How does a small helical protein grip a surface made of loops? This site on the anaerobic ribonucleoside-triphosphate reductase-activating protein from Bacillota mixes nonpolar side chains, exposed backbone groups and charges of both signs. A binder must cover the greasy parts without stranding the polar ones away from water. Every structure and binding effect described here is a prediction, and none has been measured.

Target sequence: MSKTLRLAGILPNSIVDGPGVRMVVFVQGCEHKCLGCHNPDTHPLDGGYEMSVDALVDMMEENRLIDGVTLSGGEPMLQPAALASFARQARIYGHSVWCYTGFTLESLLEENNSDRMALLSQVDVLVDGRFVLAKKTLSMPFVGSSNQRILDVPASLKQKAPVLWNGE

Starting minibinder, 66 residues: SKEELRKLFKEHVELVKKAGDEELFELWEKVSKALLKTDENSPMFENLMKIYDKVIEIAKEILKQQ

Co-folded model of the target and the binder:
Amino acid sequence: MSKTLRLAGILPNSIVDGPGVRMVVFVQGCEHKCLGCHNPDTHPLDGGYEMSVDALVDMMEENRLIDGVTLSGGEPMLQPAALASFARQARIYGHSVWCYTGFTLESLLEENNSDRMALLSQVDVLVDGRFVLAKKTLSMPFVGSSNQRILDVPASLKQKAPVLWNGE
Amino acid sequence: SKEELRKLFKEHVELVKKAGDEELFELWEKVSKALLKTDENSPMFENLMKIYDKVIEIAKEILKQQ
């Protein structure tokens, strides 16, 4: 069954949102209210536009320059079922999947929401944690503030604890 | 060093232009500019260089098929 996503935008060939060249999906909607957020236009839940998962998969498959996809935006965990469907297709196609979230891995594991856990099961690397302006950093690749972590999701799910990504 | 990077970019600009792929050239430009702004001892620099080398490989492959 084809699902739909509410998107703020798509960046087809990012070099700063994970390793290699990535298609970045910026979802619409975020309730984290981080001071100094990089994407404030993604906060309204009713902003952006709709796109089917099938259409997004077609865009991904037509792009021959990318090494993977990155789920970002607002908050991906507000649309977990549709994003899980997209992420599964990306993995089958051979792309790695990165995901940014304002939640922490620990809070997601404790909540144990079936749709959010289904999304996590399709993610290779999770950048978790809210952006914290007082901890803003320019020296750490792929994170905006030093409290954020880059996690190996399969390993973290196996251990039921955060496992740092080793850069592979 | 930045001098070595600029020399590298001058050597490759015509190659990437000749490949004739607009998206590839835009990616090449973006990566080249990012390399000049990035500390060459950082992990991000290593990531950007891998992307740069991939772009050059793609350009060469396109030209071999012409």
């Amino acid at each position: 069954m084809s699902k739909t996503l509410r998107l703020a935008g798509i960046l087809p060939n990012s070099i700063v949102d994970g390793p290699g060249v990535r298609m970045v999906v910026f979802v619409q909607g975020c309730e984290h209210k981080c001071l100094g957020c990089h994407n404030p236009d993604t906060h309204p839940l009713d902003g952006g536009y709709e796109m089917s998962v099938d259409a997004l998969v077609d865009m991904m498959e037509e792009n021959r320059l990318i090494d993977g996809v990155t789920l970002s935006g607002g908050e991906p965990m507000l649309q977990p079922a549709a994003l899980a469907s997209f992420a599964r297709q990306a993995r089958i196609y051979g792309h790695s999947v990165w995901c940014y979230t304002g939640f922490t891995l620990e809070s997601l594991l404790e909540e144990n929401n079936s749709d959010r856990m289904a999304l996590l099961s399709q993610v290779d690397v999770l950048v978790d944690g809210r952006f914290v302006l007082a901890k803003k950093t320019l020296s750490m690749p792929f994170v905006g503030s030093s409290n954020q972590r880059i996690l190996d999701v399969p390993a973290s799910l196996k251990q039921k604890a955060p496992v740092l990504w080793n850069g592979e | 060093s930045k001098e070595e990077l600029r020399k590298l970019f001058k050597e490759h600009v015509e190659l990437v232009k000749k490949a004739g792929d607009e998206e590839l050239f835009e990616l090449w430009e973006k990566v080249s500019k990012a390399l000049l702004k990035t500390d060459e001892n950082s992990p991000m620099f290593e990531n950007l260089m891998k992307i740069y080398d991939k772009v050059i490989e793609i350009a060469k492959e396109i030209l071999k098929q012409q």

On binder helix 2, Leu27 rests against target Val21 and Leu65, while Lys30 and Val31 meet target Ile15. Binder helix 3 stretches from Met44, beside target Pro141 and Phe142, to Lys54, which pairs with target Asp67. From a binder loop, Asp21 forms a salt bridge with target Arg64.

All substitutions are in the binder. Each candidate is made from, and compared with, the best design so far, called the template.

Problem. Loop residue Asp21 pairs with target Arg64. On helix 2, Lys30 hydrogen-bonds to the backbone of target Asn13 and joins Val31 against target Ile15. What follows from Asp21Pro, Lys30Phe and Val31Gln?

Solution. Computed binding goes down sharply, and the binder cannot be placed reliably. Removing polar partners while setting an amide against a nonpolar side chain may be responsible, but the effects cannot be separated.

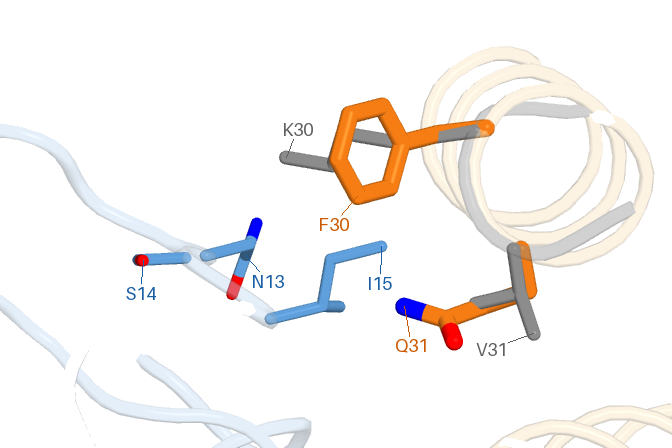
Lys30Phe and Val31Gln overlaid on the template's pose, with old side chains gray, new ones orange, and target Asn13, Ser14 and Ile15 blue. Throughout, dashed lines are the polar contacts of just the one model drawn; the description keeps to bonds found in a majority of the models.

Problem. On helix 3, Asn47 hydrogen-bonds to the backbone of target Gly20, and Ile58 grazes target Leu65. How do Asn47His and Ile58Met fare?

Solution. The modelled interface improves, and this candidate becomes the template. His47 bonds to the backbone of target Ile15 and lies against target Pro19, Gly20 and Phe142, while Met58 settles onto target Leu65. A ring that both packs and hydrogen-bonds may help, as may methionine's longer reach.

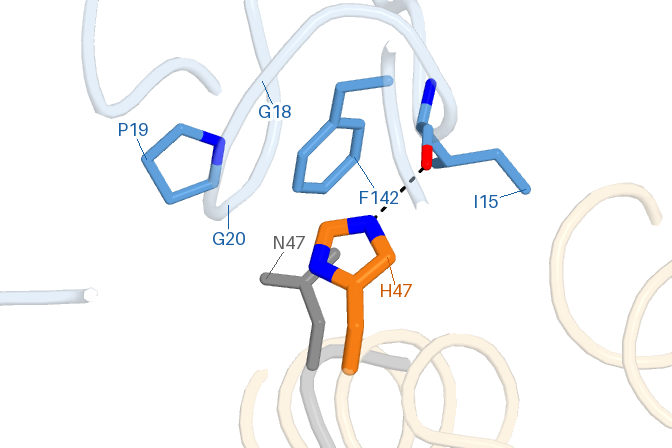
Asn47His with target Ile15, Pro19, Gly20 and Phe142.

Problem. Leu27 on helix 2 covers target Val21 and Leu65, and His47 bonds to target Ile15. What do Leu27Arg and His47Trp do?

Solution. The pair is predicted to be severely damaging, leaving no dependable binding geometry. Arginine probably brings charge into a nonpolar patch, and tryptophan may be too large for the histidine's niche.

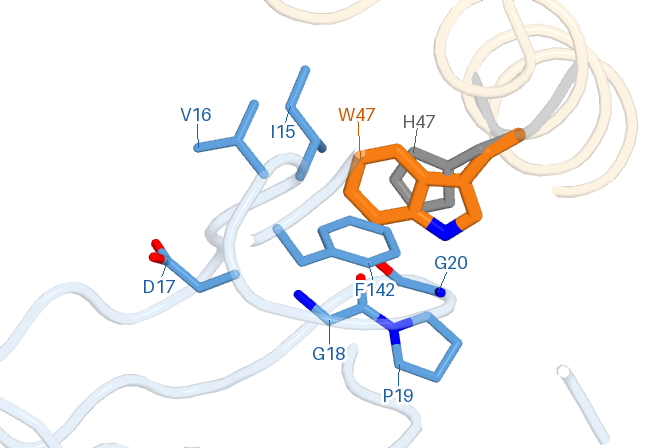
His47Trp overlaid on the template's pose, with target Ile15 through Gly20 and Phe142.

Problem. Leu24 on helix 2 brushes target Leu65. Lys54 on helix 3 bonds to that residue's backbone and pairs with target Asp67. What happens with Leu24Trp and Lys54Arg?

Solution. This candidate comes out behind in the prediction. Arg54 preserves the lysine's interactions, and Trp24 now leans on target Leu65, but binder Met58 loses its contact there. The bulky ring may displace a better-fitting partner.

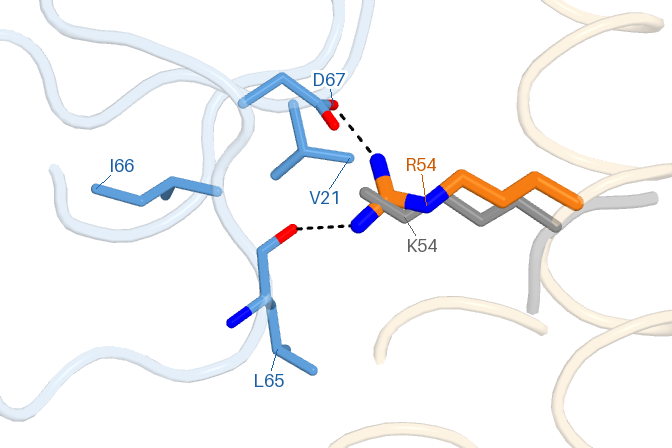
Lys54Arg with target Val21, Leu65, Ile66 and Asp67.

Problem. Glu23 on helix 2 skims target Arg64 and Leu65, His47 bonds to target Ile15, and Lys54 pairs with target Asp67. Where do Glu23Lys, His47Met and Lys54Arg lead?

Solution. The combination is computed to be strongly unfavorable. Lys23 only skims target Leu65, and Arg54 keeps the lysine's contacts. Met47 retains just target Phe142, and binder Pro43 leaves target Pro141. Losing histidine's ring and backbone bond is a likely contributor.

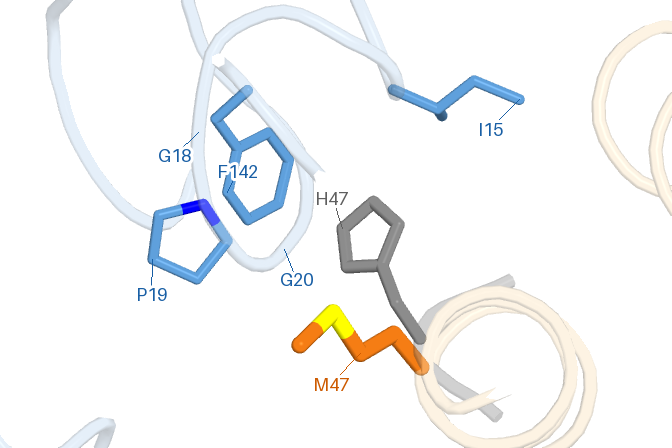
His47Met with target Ile15, Pro19, Gly20 and Phe142.

Problem. Asp21 pairs with target Arg64, Lys30 meets target Asn13 and Ile15, and Pro43 on helix 3 touches target Pro141. What comes of Asp21Ser, Lys30Gln and Pro43Ser?

Solution. The modelled interface deteriorates greatly. Ser21 has no lasting contact, Gln30 keeps only target Ile15, and Ser43 hardly reaches target Pro141. Binder His47 also loses its bond to target Ile15 and its packing on target Gly20, suggesting that the loosening spreads beyond the substituted positions.

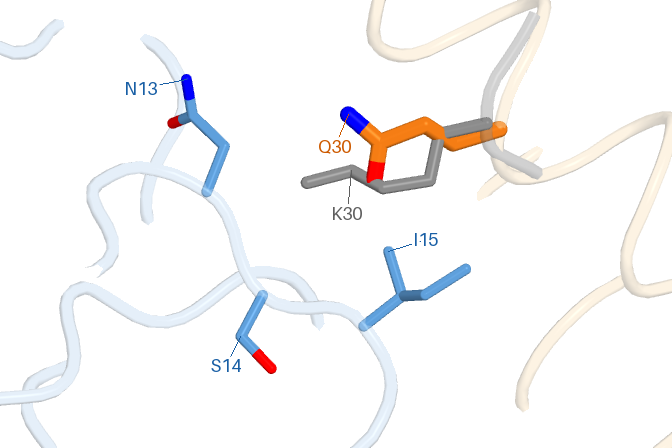
Lys30Gln with target Asn13, Ser14 and Ile15.

Problem. Glu23 lightly touches target Arg64 and Leu65, loop residue Ser42 has no stable partner, and Leu48 on helix 3 meets target Ile15. What is the effect of Glu23Pro, Ser42His and Leu48Phe?

Solution. Computed binding goes up, and all three enter the template. His42 hydrogen-bonds to the backbone of target Leu138 and rests on target Ser139, while Phe48 spans target Ile15 and Val16. Pro23 only grazes target Leu65. The wider coverage plausibly outweighs the packing that binder His47 loses on target Gly20, though no single substitution can take the credit.

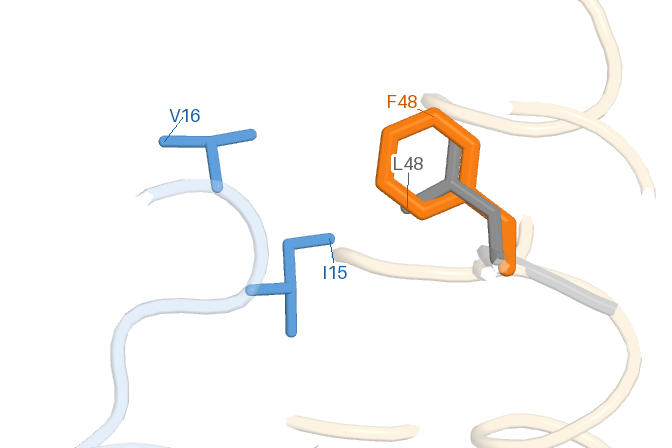
Leu48Phe with target Ile15 and Val16.

Problem. Glu26 and Ser32 on helix 2 make no lasting contact with the target. What do Glu26Gln and Ser32Gln change?

Solution. Computed binding stays about level, and the template is kept. Neither glutamine engages the target, which probably explains the tolerance. Elsewhere, binder His42 gains a backbone bond to target Ser139, and binder Asp21 loses its salt bridge.

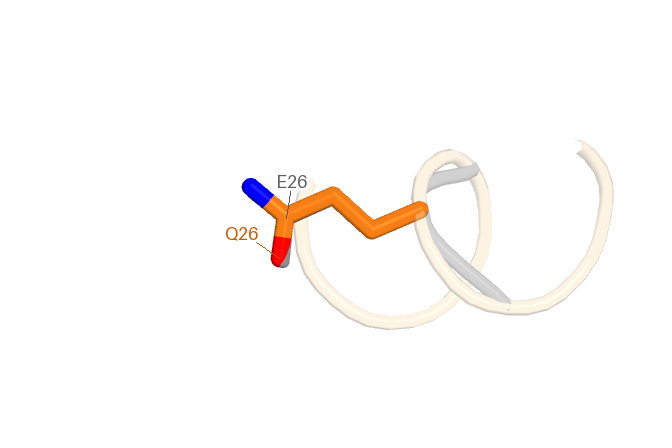
Glu26Gln, with no target residue near enough to draw.

Problem. On helix 3, Met44 lies against target Pro141 and Phe142, and Lys54 holds target Leu65 and Asp67. How do Met44Arg and Lys54Glu compare?

Solution. They come out far behind in the prediction. Arg44 trades nonpolar packing for a backbone bond to target Leu138, Glu54 puts negative charge beside target Asp67, and binder Met58 slips off target Leu65. Charge repulsion and lost packing probably compound each other.

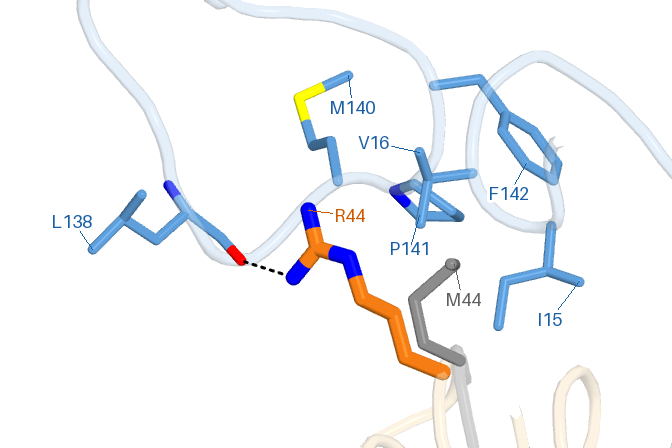
Met44Arg with target Leu138, Met140, Pro141 and Phe142.

Problem. Leu24 grazes target Leu65, Lys30 meets target Asn13 and Ile15, and Phe48 covers target Ile15 and Val16. What results from Leu24Asn, Lys30Ile and Phe48Ile?

Solution. The set is computed to be highly unfavorable. No trustworthy placement emerges, so contacts cannot explain the result. One possibility is that a branched isoleucine cannot cover the surface that the phenylalanine ring does.

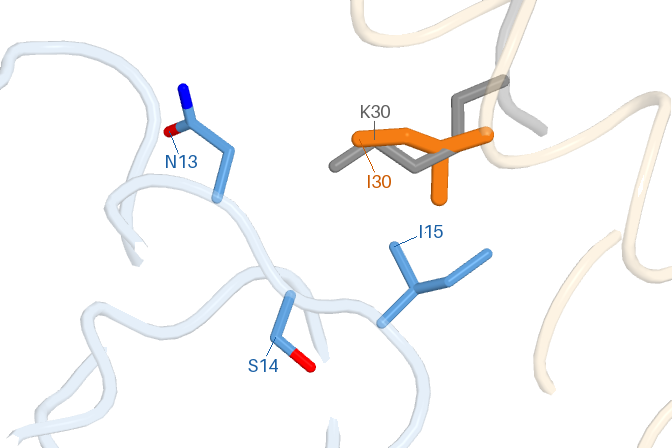
Lys30Ile with target Asn13, Ser14 and Ile15.

Problem. Lys30 bonds to target Asn13, and Ile51 on helix 3 nestles among target Ile15, Gly20 and Val21. What about Lys30Ile with Ile51Asn?

Solution. Computed binding goes down. Ile30 touches target Ile15 but lacks the backbone bond. Asn51 contacts target Gly20 and bonds to its backbone, yet gives up target Ile15 and Val21. A new hydrogen bond must first pay for displacing water, so it may not make up for lost nonpolar contact.

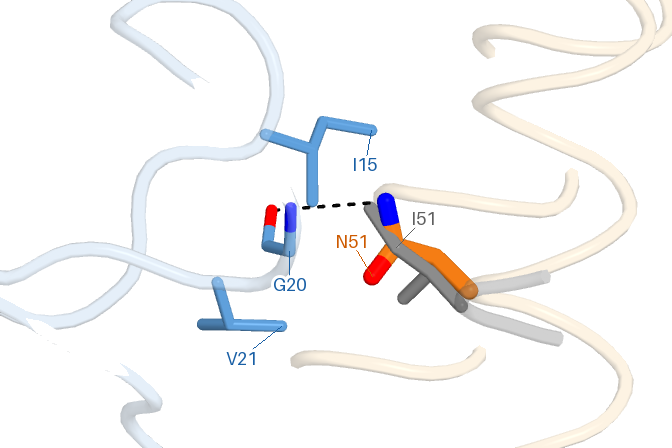
Ile51Asn with target Ile15, Gly20 and Val21.

Problem. Leu24 sits at the edge of target Leu65, and Phe48 lies across target Ile15 and Val16. How does the design respond to Leu24Gln and Phe48Ala?

Solution. The modelled interface deteriorates badly. Gln24 remains marginal, while Ala48 no longer holds on to the target. Replacing a ring with a methyl group likely leaves a gap, although the glutamine may share the blame.

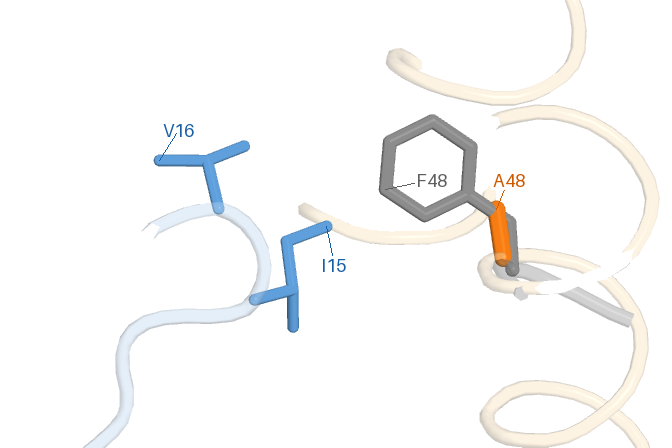
Phe48Ala with target Ile15 and Val16.

Problem. Ala34 on helix 2 just reaches target Ile15, Met44 covers target Pro141 and Phe142, and Met58 rests on target Leu65. What is the net effect of Ala34Met, Met44Ala and Met58Ile?

Solution. Together they are predicted to be damaging. Met34 gains packing against target Ile15, but Ala44 loses contact, Ile58 scarcely meets target Leu65, and the salt bridge from binder Asp21 disappears. Extra contact in the middle apparently cannot offset losses on both flanks.

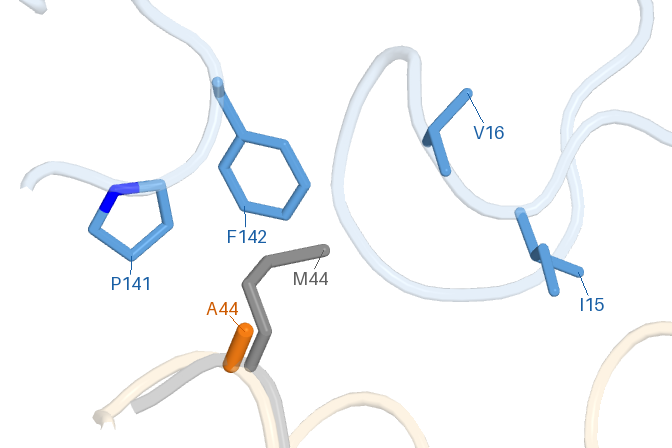
Met44Ala with target Ile15, Val16, Pro141 and Phe142.

Problem. Lys30 contacts target Asn13 and Ile15, whereas Ser32 and loop residue Glu40 have no regular target partner. What follows from Lys30Leu, Ser32Gln and Glu40Asp?

Solution. They are predicted to be tolerated, with no clear gain, and are not carried forward. Gln32 and Asp40 stay unengaged. Leu30 keeps the packing against target Ile15 without the backbone bond, which suggests that this bond is dispensable.

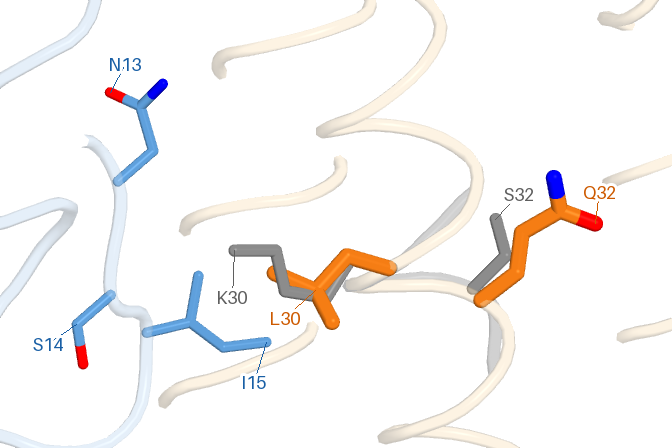
Lys30Leu and Ser32Gln with target Asn13, Ser14 and Ile15.

Problem. Asp21 pairs with target Arg64, and Ile51 fits against target Ile15, Gly20 and Val21. How do Asp21Pro and Ile51Leu fare?

Solution. Computed binding drops steeply. Pro21 makes no stable contact, and Leu51 misses target Val21. Target Leu65 also loses its packing with binder Leu27 and its bond to binder Lys54. Different branching at position 51, a proline-constrained loop, or both may shift this side of the interface.

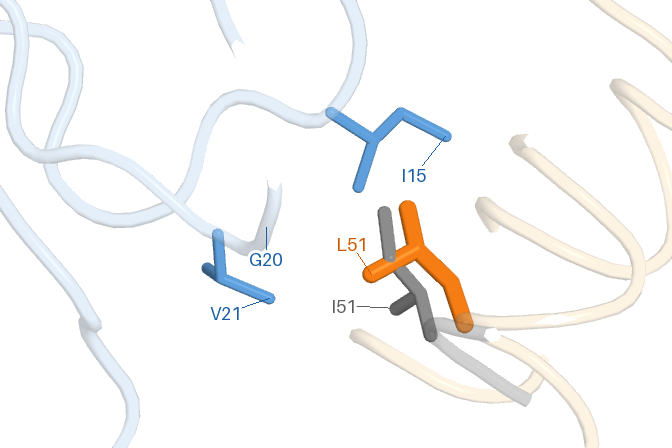
Ile51Leu with target Ile15, Gly20 and Val21.

Problem. Glu11 on helix 1 has no lasting target contact, while Lys30 meets target Asn13 and Ile15. What do Glu11Arg and Lys30Leu do?

Solution. The candidate comes out roughly even in the prediction, so the template stands. Arg11 finds no partner, Leu30 rests on target Ile15, and binder Leu24 gains packing on target Leu65. Nonpolar contact again seems sufficient at position 30.

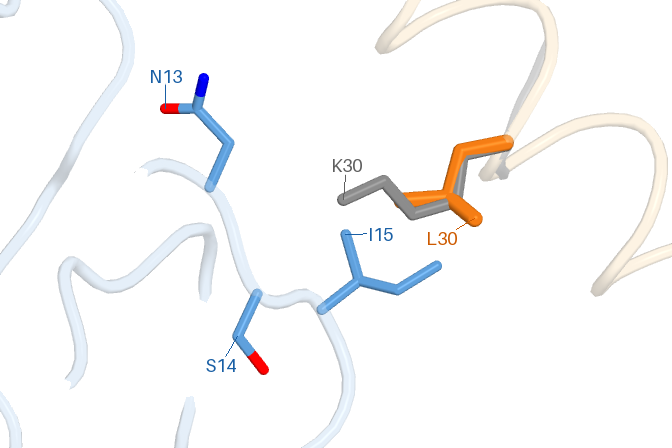
Lys30Leu with target Asn13, Ser14 and Ile15.

Problem. Neither the binder's Gly20, in a loop, nor its Gln65, on helix 3, steadily touches the target. What happens with Gly20Asn and Gln65Ala?

Solution. The modelled interface is essentially unchanged, and neither substitution is kept. Both new residues remain unengaged, which is probably why they matter little.

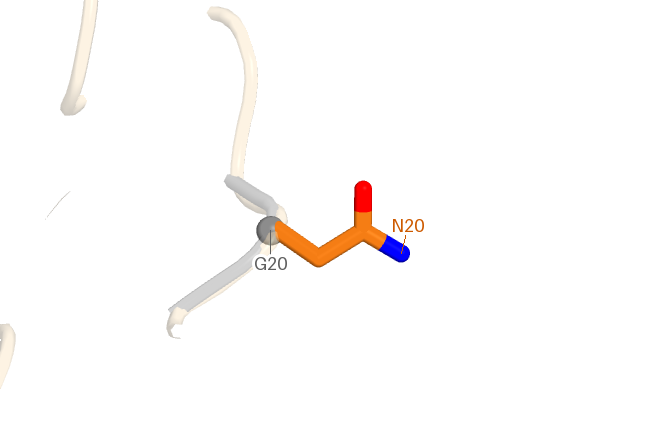
Binder Gly20Asn, with no target residue close enough to show.

Problem. Asp21 pairs with target Arg64, Leu27 covers target Val21 and Leu65, and Met44 meets target Pro141 and Phe142. Where do Asp21Ser, Leu27Phe and Met44Ile lead?

Solution. This combination is predicted to be very damaging, and its position on the target is uncertain. Positions 27 and 44 stay nonpolar, so altered shape may be at fault, perhaps together with the change in the loop.

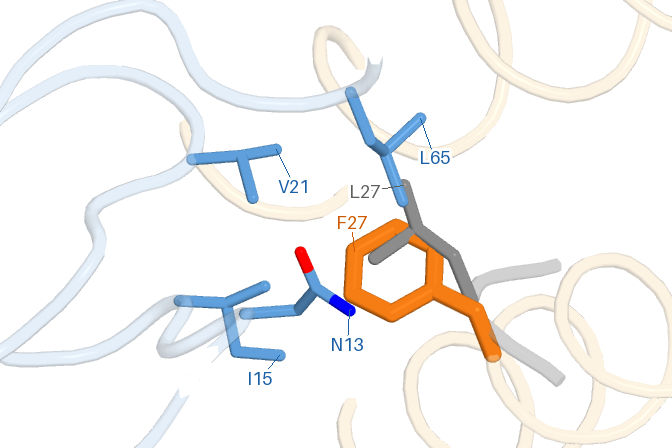
Leu27Phe with target Asn13, Ile15, Val21 and Leu65.

Problem. Lys30 bonds to target Asn13 and leans on target Ile15, while Met44 covers target Pro141 and Phe142. What comes of Lys30Arg and Met44Phe?

Solution. The pair is computed to be unfavorable. Arg30 keeps the backbone bond but leaves target Ile15, and Phe44 touches the same residues as methionine. The lost packing may be the cost, though a poorer fit of the rigid ring cannot be excluded.

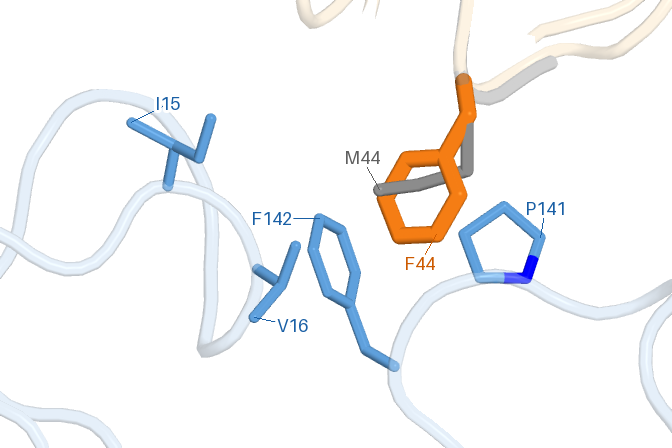
Met44Phe with target Ile15, Val16, Pro141 and Phe142.

The best design overall carries Glu23Pro, Ser42His, Asn47His, Leu48Phe and Ile58Met. It comes out far ahead of the start in the prediction, with a confidently modelled interface.

Final sequence: SKEELRKLFKEHVELVKKAGDEPLFELWEKVSKALLKTDENHPMFEHFMKIYDKVIEMAKEILKQQ

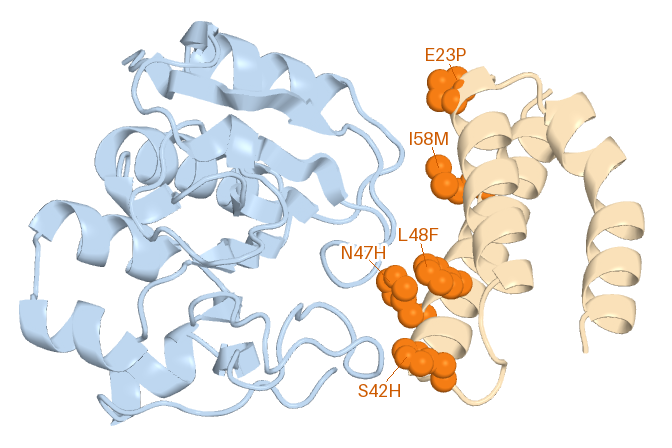
The whole final complex, with the target pale blue, the binder pale orange and side chains that differ from the start as orange spheres.

The predictions favor close nonpolar cover of target Ile15, Val16, Val21 and Leu65. The binder supplies it with leucine at 27, valine at 31, an aromatic ring at 48, isoleucine at 51 and a long, flexible methionine at 58. At binder position 30, lysine and leucine serve about equally, both reaching target Ile15. Binder Pro43 and Met44 extend the cover to the target loop bearing Pro141 and Phe142.

Around this core, the predictions favor histidines at binder positions 42 and 47, which combine packing with hydrogen bonds to the target's backbone, and a positive charge at 54 facing target Asp67. Binder Asp21 is prudent to keep opposite target Arg64, although it is never replaced alone and its salt bridge can lapse with little computed effect.

Substitutions away from the interface appear largely neutral. Since all substitutions come in groups, the warnings are inferences: avoid charged or polar side chains at binder positions 27 and 51, negative charge at 54, small residues at 44 and 48, and replacement of His47. Even an exchange between nonpolar residues deserves care, because the modelled interface appears to depend on shape as well as greasiness.